# Reshaping a minibinder against a bacterial HTH cro/C1-type domain-containing protein

The target was a bacterial HTH cro/C1-type domain-containing protein.

Target sequence: MSKPEQDKLRKQFTRKLAIHLRSVREEKGLTQEDLAFKAGINTAYYSHLERGVYSPTMFVIWKIAEALKIDLENFMKGFDY

Starting binder: MMTRSSPKEKLFKLLREALRAFRNGDEEELEEVKEEIREMRSSPFTDFFYDFVDFLIPLIRKRRRRR

Backbone model:
């Protein structure tokens, strides 16, 4: 697999994860500011995660899932990838 | 229609094992989980799980070295 193809797949993964984050947050009825505060992360940083600008680590996802009161495993199972 | 959920199911089983191992301070089990993920076909999804397990290992070591 070429380097450009790998980069495309990584960008797709990041974008799909960002969409999933937004979907779960909206399902819970929280603003970006509310969720960021609950997760203990910067609001601007969280906004960039939902826009697909940054690729979060799973540790960051874990903090967000905890703030949503969702098990990390269940959060990731809902991710359509 | 290509649906094969076995690799995905294996990753979630390994995630559960990793979280349990982390909770118990079991560095050896975390290393085993990391190795099992490494043997899987590489993709952004499997890399995401691998990097997380790899991240958890030094956190255990830090807790063991605290006063």
């Amino acid at each position: 697999m070429s380097k450009p193809e790998q980069d495309k797949l990584r960008k797709q993964f990041t974008r799909k994860l960002a969409i999933h984050l937004r979907s779960v947050r909206e399902e819970k009825g929280l603003t970006q500011e509310d969720l960021a505060f609950k997760a203990g992360i910067n609001t601007a940083y969280y906004s960039h995660l939902e826009r697909g600008v940054y690729s979060p680590t799973m540790f960051v996802i874990w903090k967000i899932a905890e703030a949503l009161k969702i098990d990390l495993e269940n959060f990731m199972k809902g991710f359509d990838y | 229609m290509m649906t094969r959920s076995s690799p995905k199911e294996k990753l979630f089983k390994l995630l559960r094992e990793a979280l349990r191992a982390f909770r118990n301070g079991d560095e050896e089990e975390l290393e085993e989980v990391k190795e099992e993920i490494r043997e899987m076909r590489s993709s952004p999804f499997t890399d995401f799980f691998y990097d997380f397990v790899d991240f958890l290992i030094p956190l255990i070591r830090k807790r063991r070295r605290r006063r």

All structures and outcomes here were computed, and none was confirmed by experiment.

## Round 1: Phe45Met, Asp47Glu, Phe49Ile

Given Phe45Met, Asp47Glu and Phe49Ile in its third helix, the binder was expected to fall short of the parent sequence, here the starting design. Met45 kept the target's Phe13 and Phe79 but traded Tyr81 for Met76. Glu47 preserved the salt bridge to target Arg10, and Ile49 still met target Met58. With so much retained, the contacts did not explain the decline.

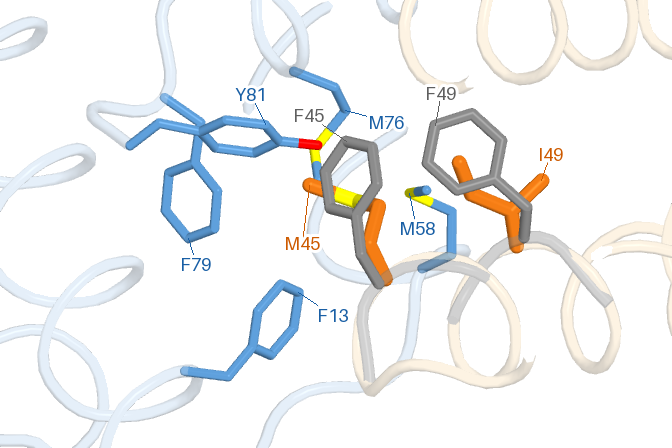
Phe45Met and Phe49Ile, old side chains gray and new ones orange, with target Phe13, Met58, Met76, Phe79 and Tyr81 in blue. Only one of the repeated predictions is pictured each time, with dashes for its possible hydrogen bonds; the text goes by what most predictions agree on, which may be fewer bonds.

## Round 2: Phe22Met, Phe48Tyr, Phe55Leu

Together, Phe22Met, Phe48Tyr and Phe55Leu strongly disfavored predicted binding. Tyr48 gained hydrogen bonds to the target backbone at Pro56, Thr57 and Met58, but left Leu17. Met22, in the first helix, only grazed target Trp62, and Leu55 lost steady contact with target Phe59. Burying a hydroxyl costs it its bonds to water, so the new ones may not have offset the lost packing.

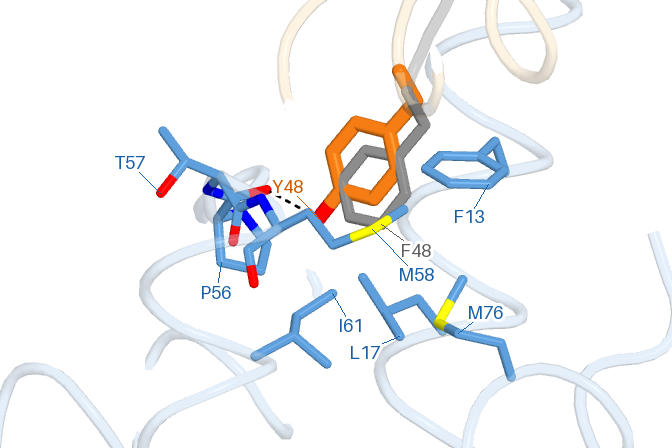
Phe48Tyr with target Phe13, Leu17, Pro56, Thr57, Met58, Ile61 and Met76.

## Round 3: Leu15Phe, Pro44Val, Phe49Ile, Phe52Met

With Leu15Phe, Pro44Val, Phe49Ile and Phe52Met installed, the design was predicted to be a far inferior binder. No reliable complex emerged. In the parent sequence, Leu15 had rested against target Leu72 and Glu73, Pro44 against target Leu9, Arg10 and Phe13, and Phe52 against target Met58, Phe59, Trp62 and Leu72. Reshaping all three may have spoiled the fit.

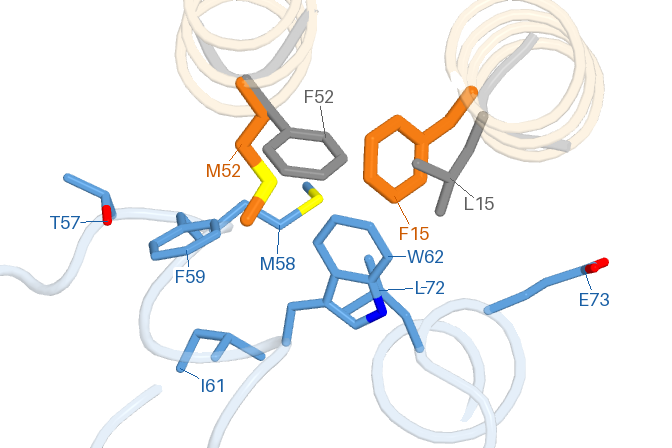
Phe52Met and Leu15Phe laid onto the parent's pose, with target Met58, Phe59, Trp62, Leu72 and Glu73.

## Round 4: Lys8Asn, Leu19Asp, Phe49Tyr

Modelled binding placed Lys8Asn, Leu19Asp and Phe49Tyr far below the parent sequence. The binder could not be positioned with confidence. Lys8 had only brushed target Phe79 and Tyr81, whereas Leu19 and Phe49 had covered target Trp62 and Met58, respectively. A carboxylate is costly to bury against tryptophan, which made Asp19 a plausible suspect.

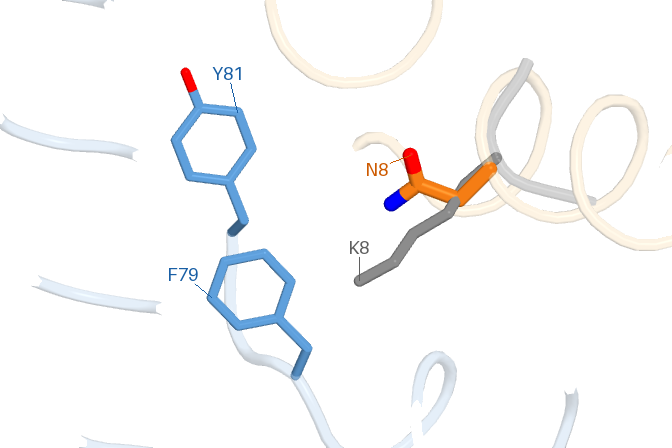
Lys8Asn laid onto the parent's pose, beside target Phe79 and Tyr81.

## Round 5: Arg16Lys, Phe22Gln, Phe55Val, Leu56Arg

The predicted effect of Arg16Lys, Phe22Gln, Phe55Val and Leu56Arg was highly unfavorable. The binding pose became uncertain. Arg16 had formed a salt bridge with target Glu73 while lying near the like-charged Lys77, and lysine kept that charge. The other replacements put polar groups near target Trp62 and removed the ring facing target Phe59, perhaps weakening that aromatic patch.

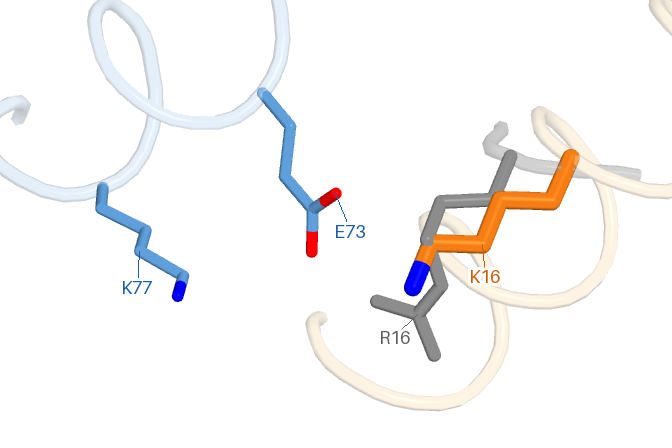
Arg16Lys with target Glu73 and Lys77.

## Round 6: Leu15Val, Arg16Leu, Phe52Leu

Predicted affinity fell sharply with Leu15Val, Arg16Leu and Phe52Leu. The binder shifted on the target. Val15 made no lasting contact, Leu16 exchanged the salt bridge with target Glu73 for packing against Lys77, and Leu52 retained only target Met58. The smaller side chains at 15 and 52 both lost target Leu72, suggesting that this surface needed more reach.

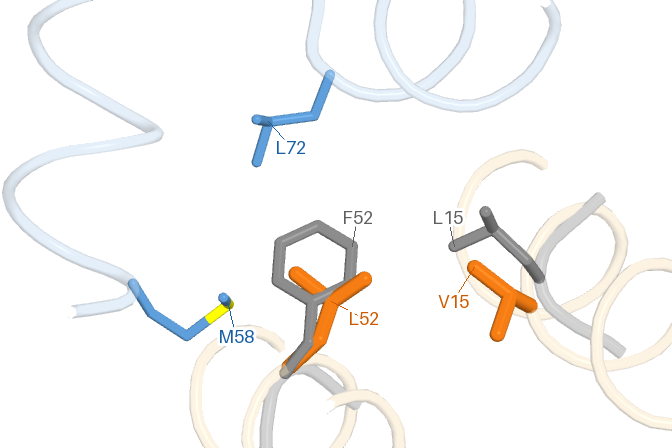
Phe52Leu and Leu15Val near target Met58 and Leu72, with the old binder laid onto the new pose.

## Round 7: Lys8Gln, Phe22Asp, Phe45Tyr

Given Lys8Gln, Phe22Asp and Phe45Tyr, the variant was expected to bind far less well than the parent sequence. There was no dependable pose to inspect. Asp22 brought a charge to a position facing target Trp62, and Tyr45 added a hydroxyl to a ring that had sat among target Phe13, Phe79 and Tyr81. Either could have suited these aromatic surroundings poorly, and the loss of Lys8 may also have mattered.

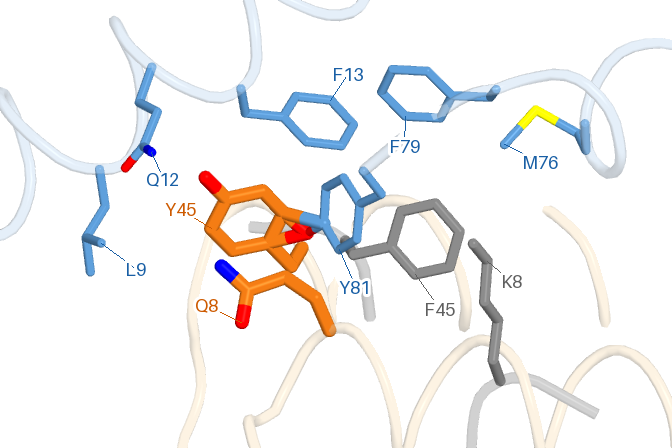
Phe45Tyr and Lys8Gln with target Leu9, Gln12, Phe13, Met76, Phe79 and Tyr81.

## Round 8: Phe12Leu, Leu19Val, Ser43Asp

As a group, Phe12Leu, Leu19Val and Ser43Asp favored predicted binding. Leu12 kept the target's Glu73, Met76 and Lys77, and Val19 kept its Trp62. Position 43, in a loop, had no steady target contact before or after.

Elsewhere, binder Lys8 now lay against target Lys77 and hydrogen-bonded to its backbone, Leu15 reached target Met58, and Arg16 lost its close approach to the positive charge of target Lys77. The smaller side chains may have let the first helix settle more snugly. All three replacements entered the parent sequence.

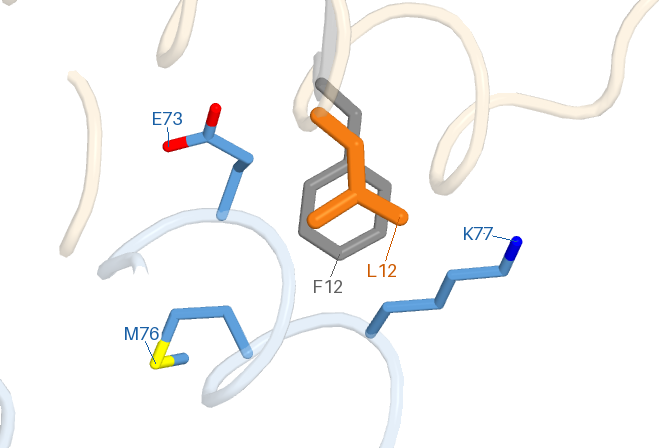
Phe12Leu with target Glu73, Met76 and Lys77.

## Round 9: Arg16Gln, Phe22Tyr, Phe52Leu, Leu59Ala

With Arg16Gln, Phe22Tyr, Phe52Leu and Leu59Ala, the binder was predicted to be much weaker. Gln16 and Tyr22 held on to target Glu73 and Trp62, respectively, and position 59 stayed off the interface. Leu52 kept target Met58 and Trp62 but lost Phe59 and Leu72, while binder Leu15 slipped off target Met58. As in round 6, leucine seemed too small to span the phenylalanine's site.

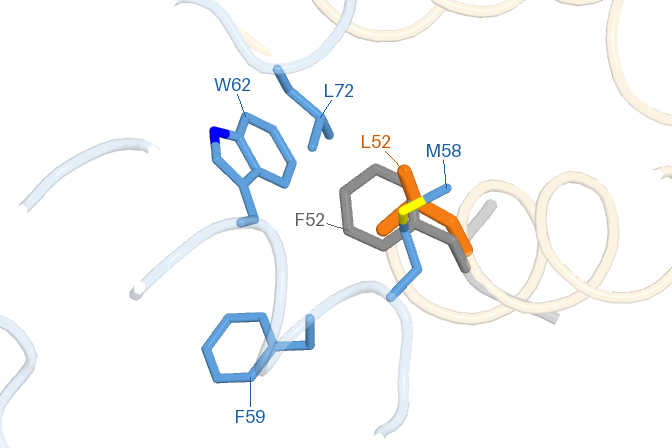
Phe52Leu with target Met58, Phe59, Trp62 and Leu72.

## Round 10: Leu15Arg, Phe22Tyr, Phe48Trp

Leu15Arg, Phe22Tyr and Phe48Trp put modelled binding far below that of the parent sequence. The pose moved, and Tyr22 went from target Trp62 to Glu73. Arg15 gave up target Met58 and Leu72 and hydrogen-bonded to the backbone of Phe79. Trp48 reached target Phe79 but lost Leu17, Pro56 and Thr57.

Binder Arg23 gained a salt bridge to target Glu73, yet Lys8 lost its bonds to the target backbone. Added charge and bulk on the nonpolar face probably displaced the binder.

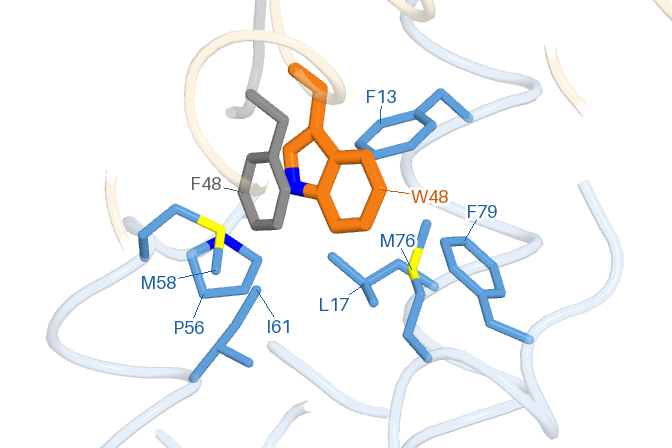
Phe48Trp with target Phe13, Leu17, Pro56, Met58, Ile61, Met76 and Phe79.

## Round 11: Leu15Trp, Val19Tyr, Phe52Tyr

The computed effect of Leu15Trp, Val19Tyr and Phe52Tyr on binding was strongly unfavorable. The binder again changed position. Trp15 lay against target Met76 and Tyr81, Tyr19 left target Trp62 for Glu73, and Tyr52 lost target Phe59 and Trp62. Binder Lys8 also let go of the target backbone. Three enlarged side chains were likely more than the original arrangement could hold.

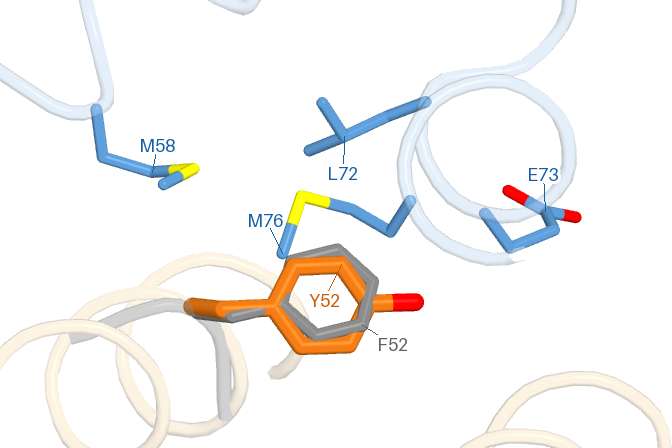
Phe52Tyr near target Met58, Leu72, Glu73 and Met76, with the old binder laid onto the new pose.

## Round 12: Lys8Val, Arg16Leu, Leu59Met

Predicted affinity dropped steeply with Lys8Val, Arg16Leu and Leu59Met. No trustworthy pose was found. Lys8 had been hydrogen-bonding to the backbone of target Lys77 and Phe79, something a valine side chain cannot do. Leu16 removed a positive charge beside target Glu73, while position 59 had no regular target partner. Losing both polar groups may have unmoored the first helix.

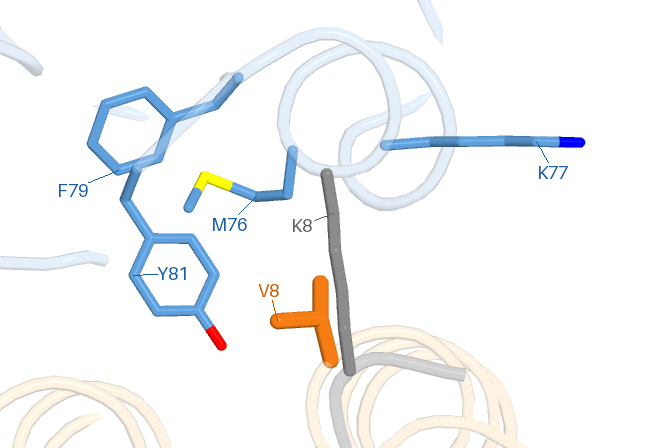
Lys8Val laid onto the parent's pose, with target Met76, Lys77, Phe79 and Tyr81.

## Round 13: Arg16Lys, Phe45Leu, Ile60Val

Given Arg16Lys, Phe45Leu and Ile60Val, the variant was expected to surpass the parent sequence. Lys16 still lay against target Glu73, Leu45 kept target Phe13, Phe79 and Tyr81, and position 60 remained off the interface. Binder Lys8 stopped touching target Tyr81.

The contacts offered no clear reason for the gain, but position 45 evidently did not need a ring, and Arg16Lys, also present in round 5, was acceptable here. This variant became the parent sequence.

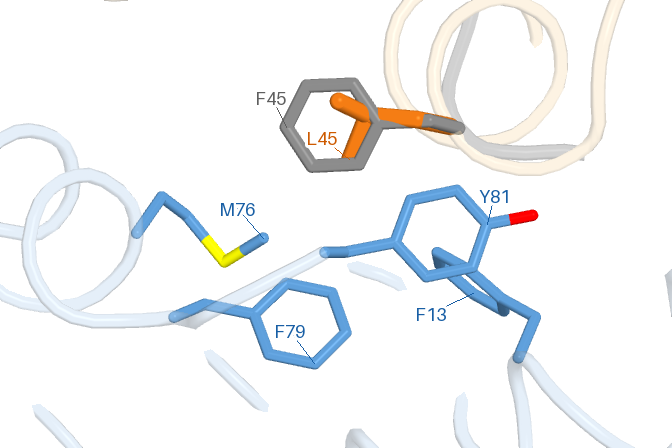
Phe45Leu with target Phe13, Met76, Phe79 and Tyr81.

## Round 14: Leu12Tyr, Lys16His, Phe48His, Phe52Val

Combined, Leu12Tyr, Lys16His, Phe48His and Phe52Val heavily disfavored predicted binding. The complex could not be modelled with confidence. His48 put a polar ring where phenylalanine had met the target's Phe13, Leu17, Met58 and Ile61, and Val52 removed much of a neighboring hydrophobic anchor. Those changes offered a plausible cause, though the added bulk at 12 and reduced charge at 16 could have contributed.

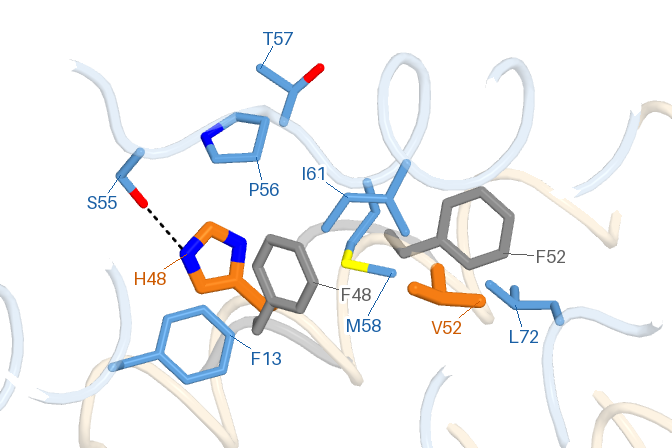
Phe48His and Phe52Val with target Phe13, Pro56, Thr57, Met58, Ile61 and Leu72.

## Round 15: Glu39Ala, Phe48Met, Leu59Met

With Glu39Ala, Phe48Met and Leu59Met installed, the design was predicted to be an inferior binder. Neither position 39, in the second helix, nor position 59 steadily touched the target. Met48 kept target Phe13, Met58 and Ile61 but lost Leu17, Thr57 and Met76. Binder Leu15 also left target Met58, and Leu45 left target Phe79. Thinner packing might have contributed, but the cost could not be assigned to one replacement.

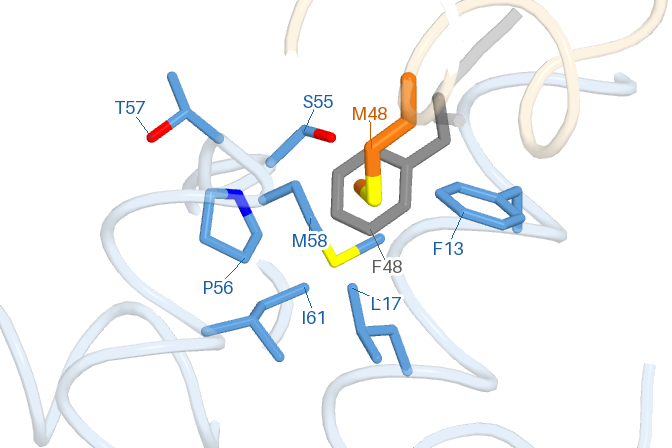
Phe48Met with target Phe13, Leu17, Pro56, Thr57, Met58 and Ile61.

## Round 16: Leu15Ile, Lys16Ser, Phe52Val

Modelled binding with Leu15Ile, Lys16Ser and Phe52Val came in far below the parent sequence. The binder's placement was unresolved. Leu15 and Phe52 had jointly covered target Met58 and Leu72. Isoleucine and valine branch close to the backbone, favor helices less than leucine, and may have filled that space poorly. Ser16 also removed the charge beside target Glu73.

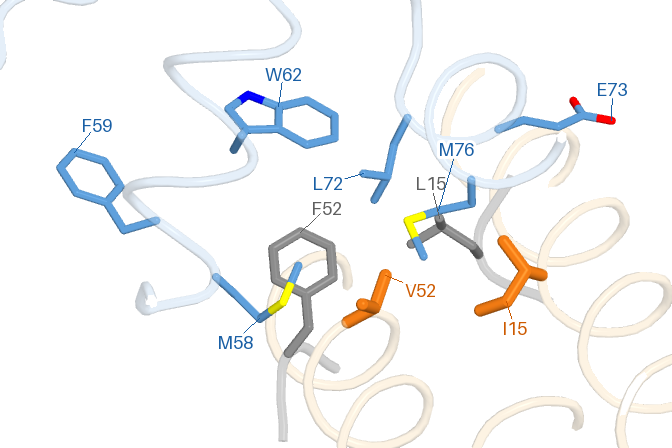
Phe52Val and Leu15Ile with target Met58, Phe59, Trp62, Leu72, Glu73 and Met76.

## Round 17: Leu14Phe, Phe22Asn, Phe48Met, Phe49Val

The predicted effect of Leu14Phe, Phe22Asn, Phe48Met and Phe49Val was favorable. Position 14 had no steady target contact either way, Asn22 only skimmed target Trp62, and Val49 hardly reached target Met58. Binder Val19 gained target Leu72, while Leu15 lost target Glu73 and Leu45 lost target Phe79.

Met48 touched the same three target residues as in round 15, with the opposite outcome, so the accompanying replacements mattered. The contacts did not account for the improvement, although repacking within the binder was one possibility. All four replacements were kept.

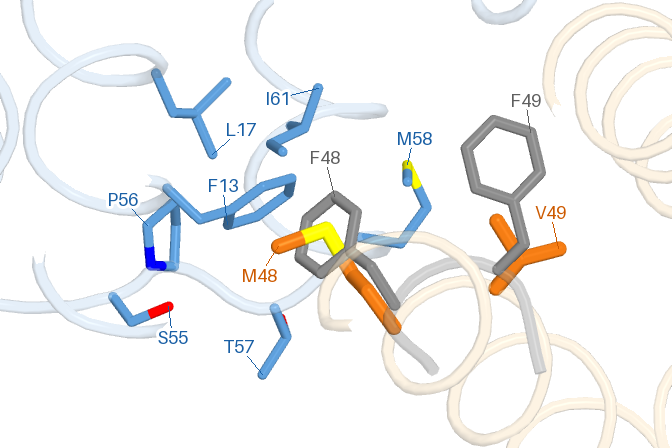
Phe48Met and Phe49Val with target Phe13, Leu17, Pro56, Thr57, Met58 and Ile61.

## What this target wants from a binder

The round 17 design, which also carried the replacements from rounds 8 and 13, was the best overall. It had a confidently modelled interface and was predicted to bind far better than the starting design.

Final binder: MMTRSSPKEKLLKFLKEAVRANRNGDEEELEEVKEEIREMRSDPLTDMVYDFVDFLIPLVRKRRRRR

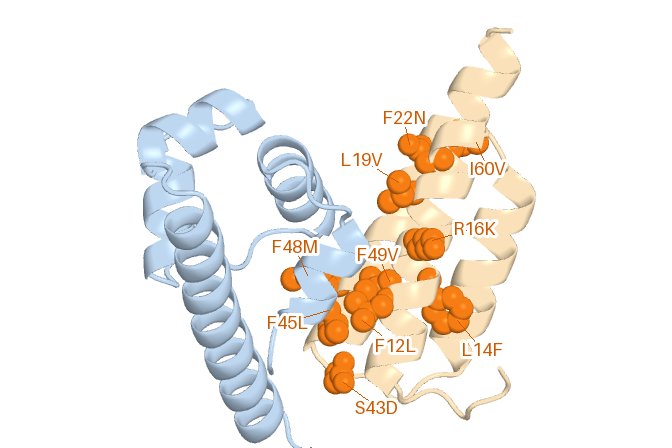
The final complex, with the target pale blue, the binder pale orange and side chains that differ from the start as orange spheres.

The predictions favored a mostly hydrophobic face built from the binder's first and third helices. Phe52 spanned target Met58, Phe59, Trp62 and Leu72, with Leu15 alongside on target Met58, Leu72 and Met76, and Phe55 on target Phe59. Every variant that altered one of these three did far worse, though always with other replacements present.

Around them, moderately sized nonpolar side chains served well: Leu12 against target Met76, Val19 against target Trp62 and Leu72, and Pro44, Leu45 and Met48 around target Phe13. Phenylalanine was dispensable at 12, 22, 45, 48 and 49 in the right combinations.

At the edges, the favored design kept Lys8 bonded to the backbone of target Lys77 and Phe79, a positive side chain at 16 beside target Glu73, and Asp47 paired with target Arg10.

The predictions argued against charges at binder positions 15 and 19, large rings at those positions, polar or bulkier rings at 48, and anything smaller than phenylalanine at 52. New hydrogen bonds and salt bridges did not rescue variants that disturbed the hydrophobic fit.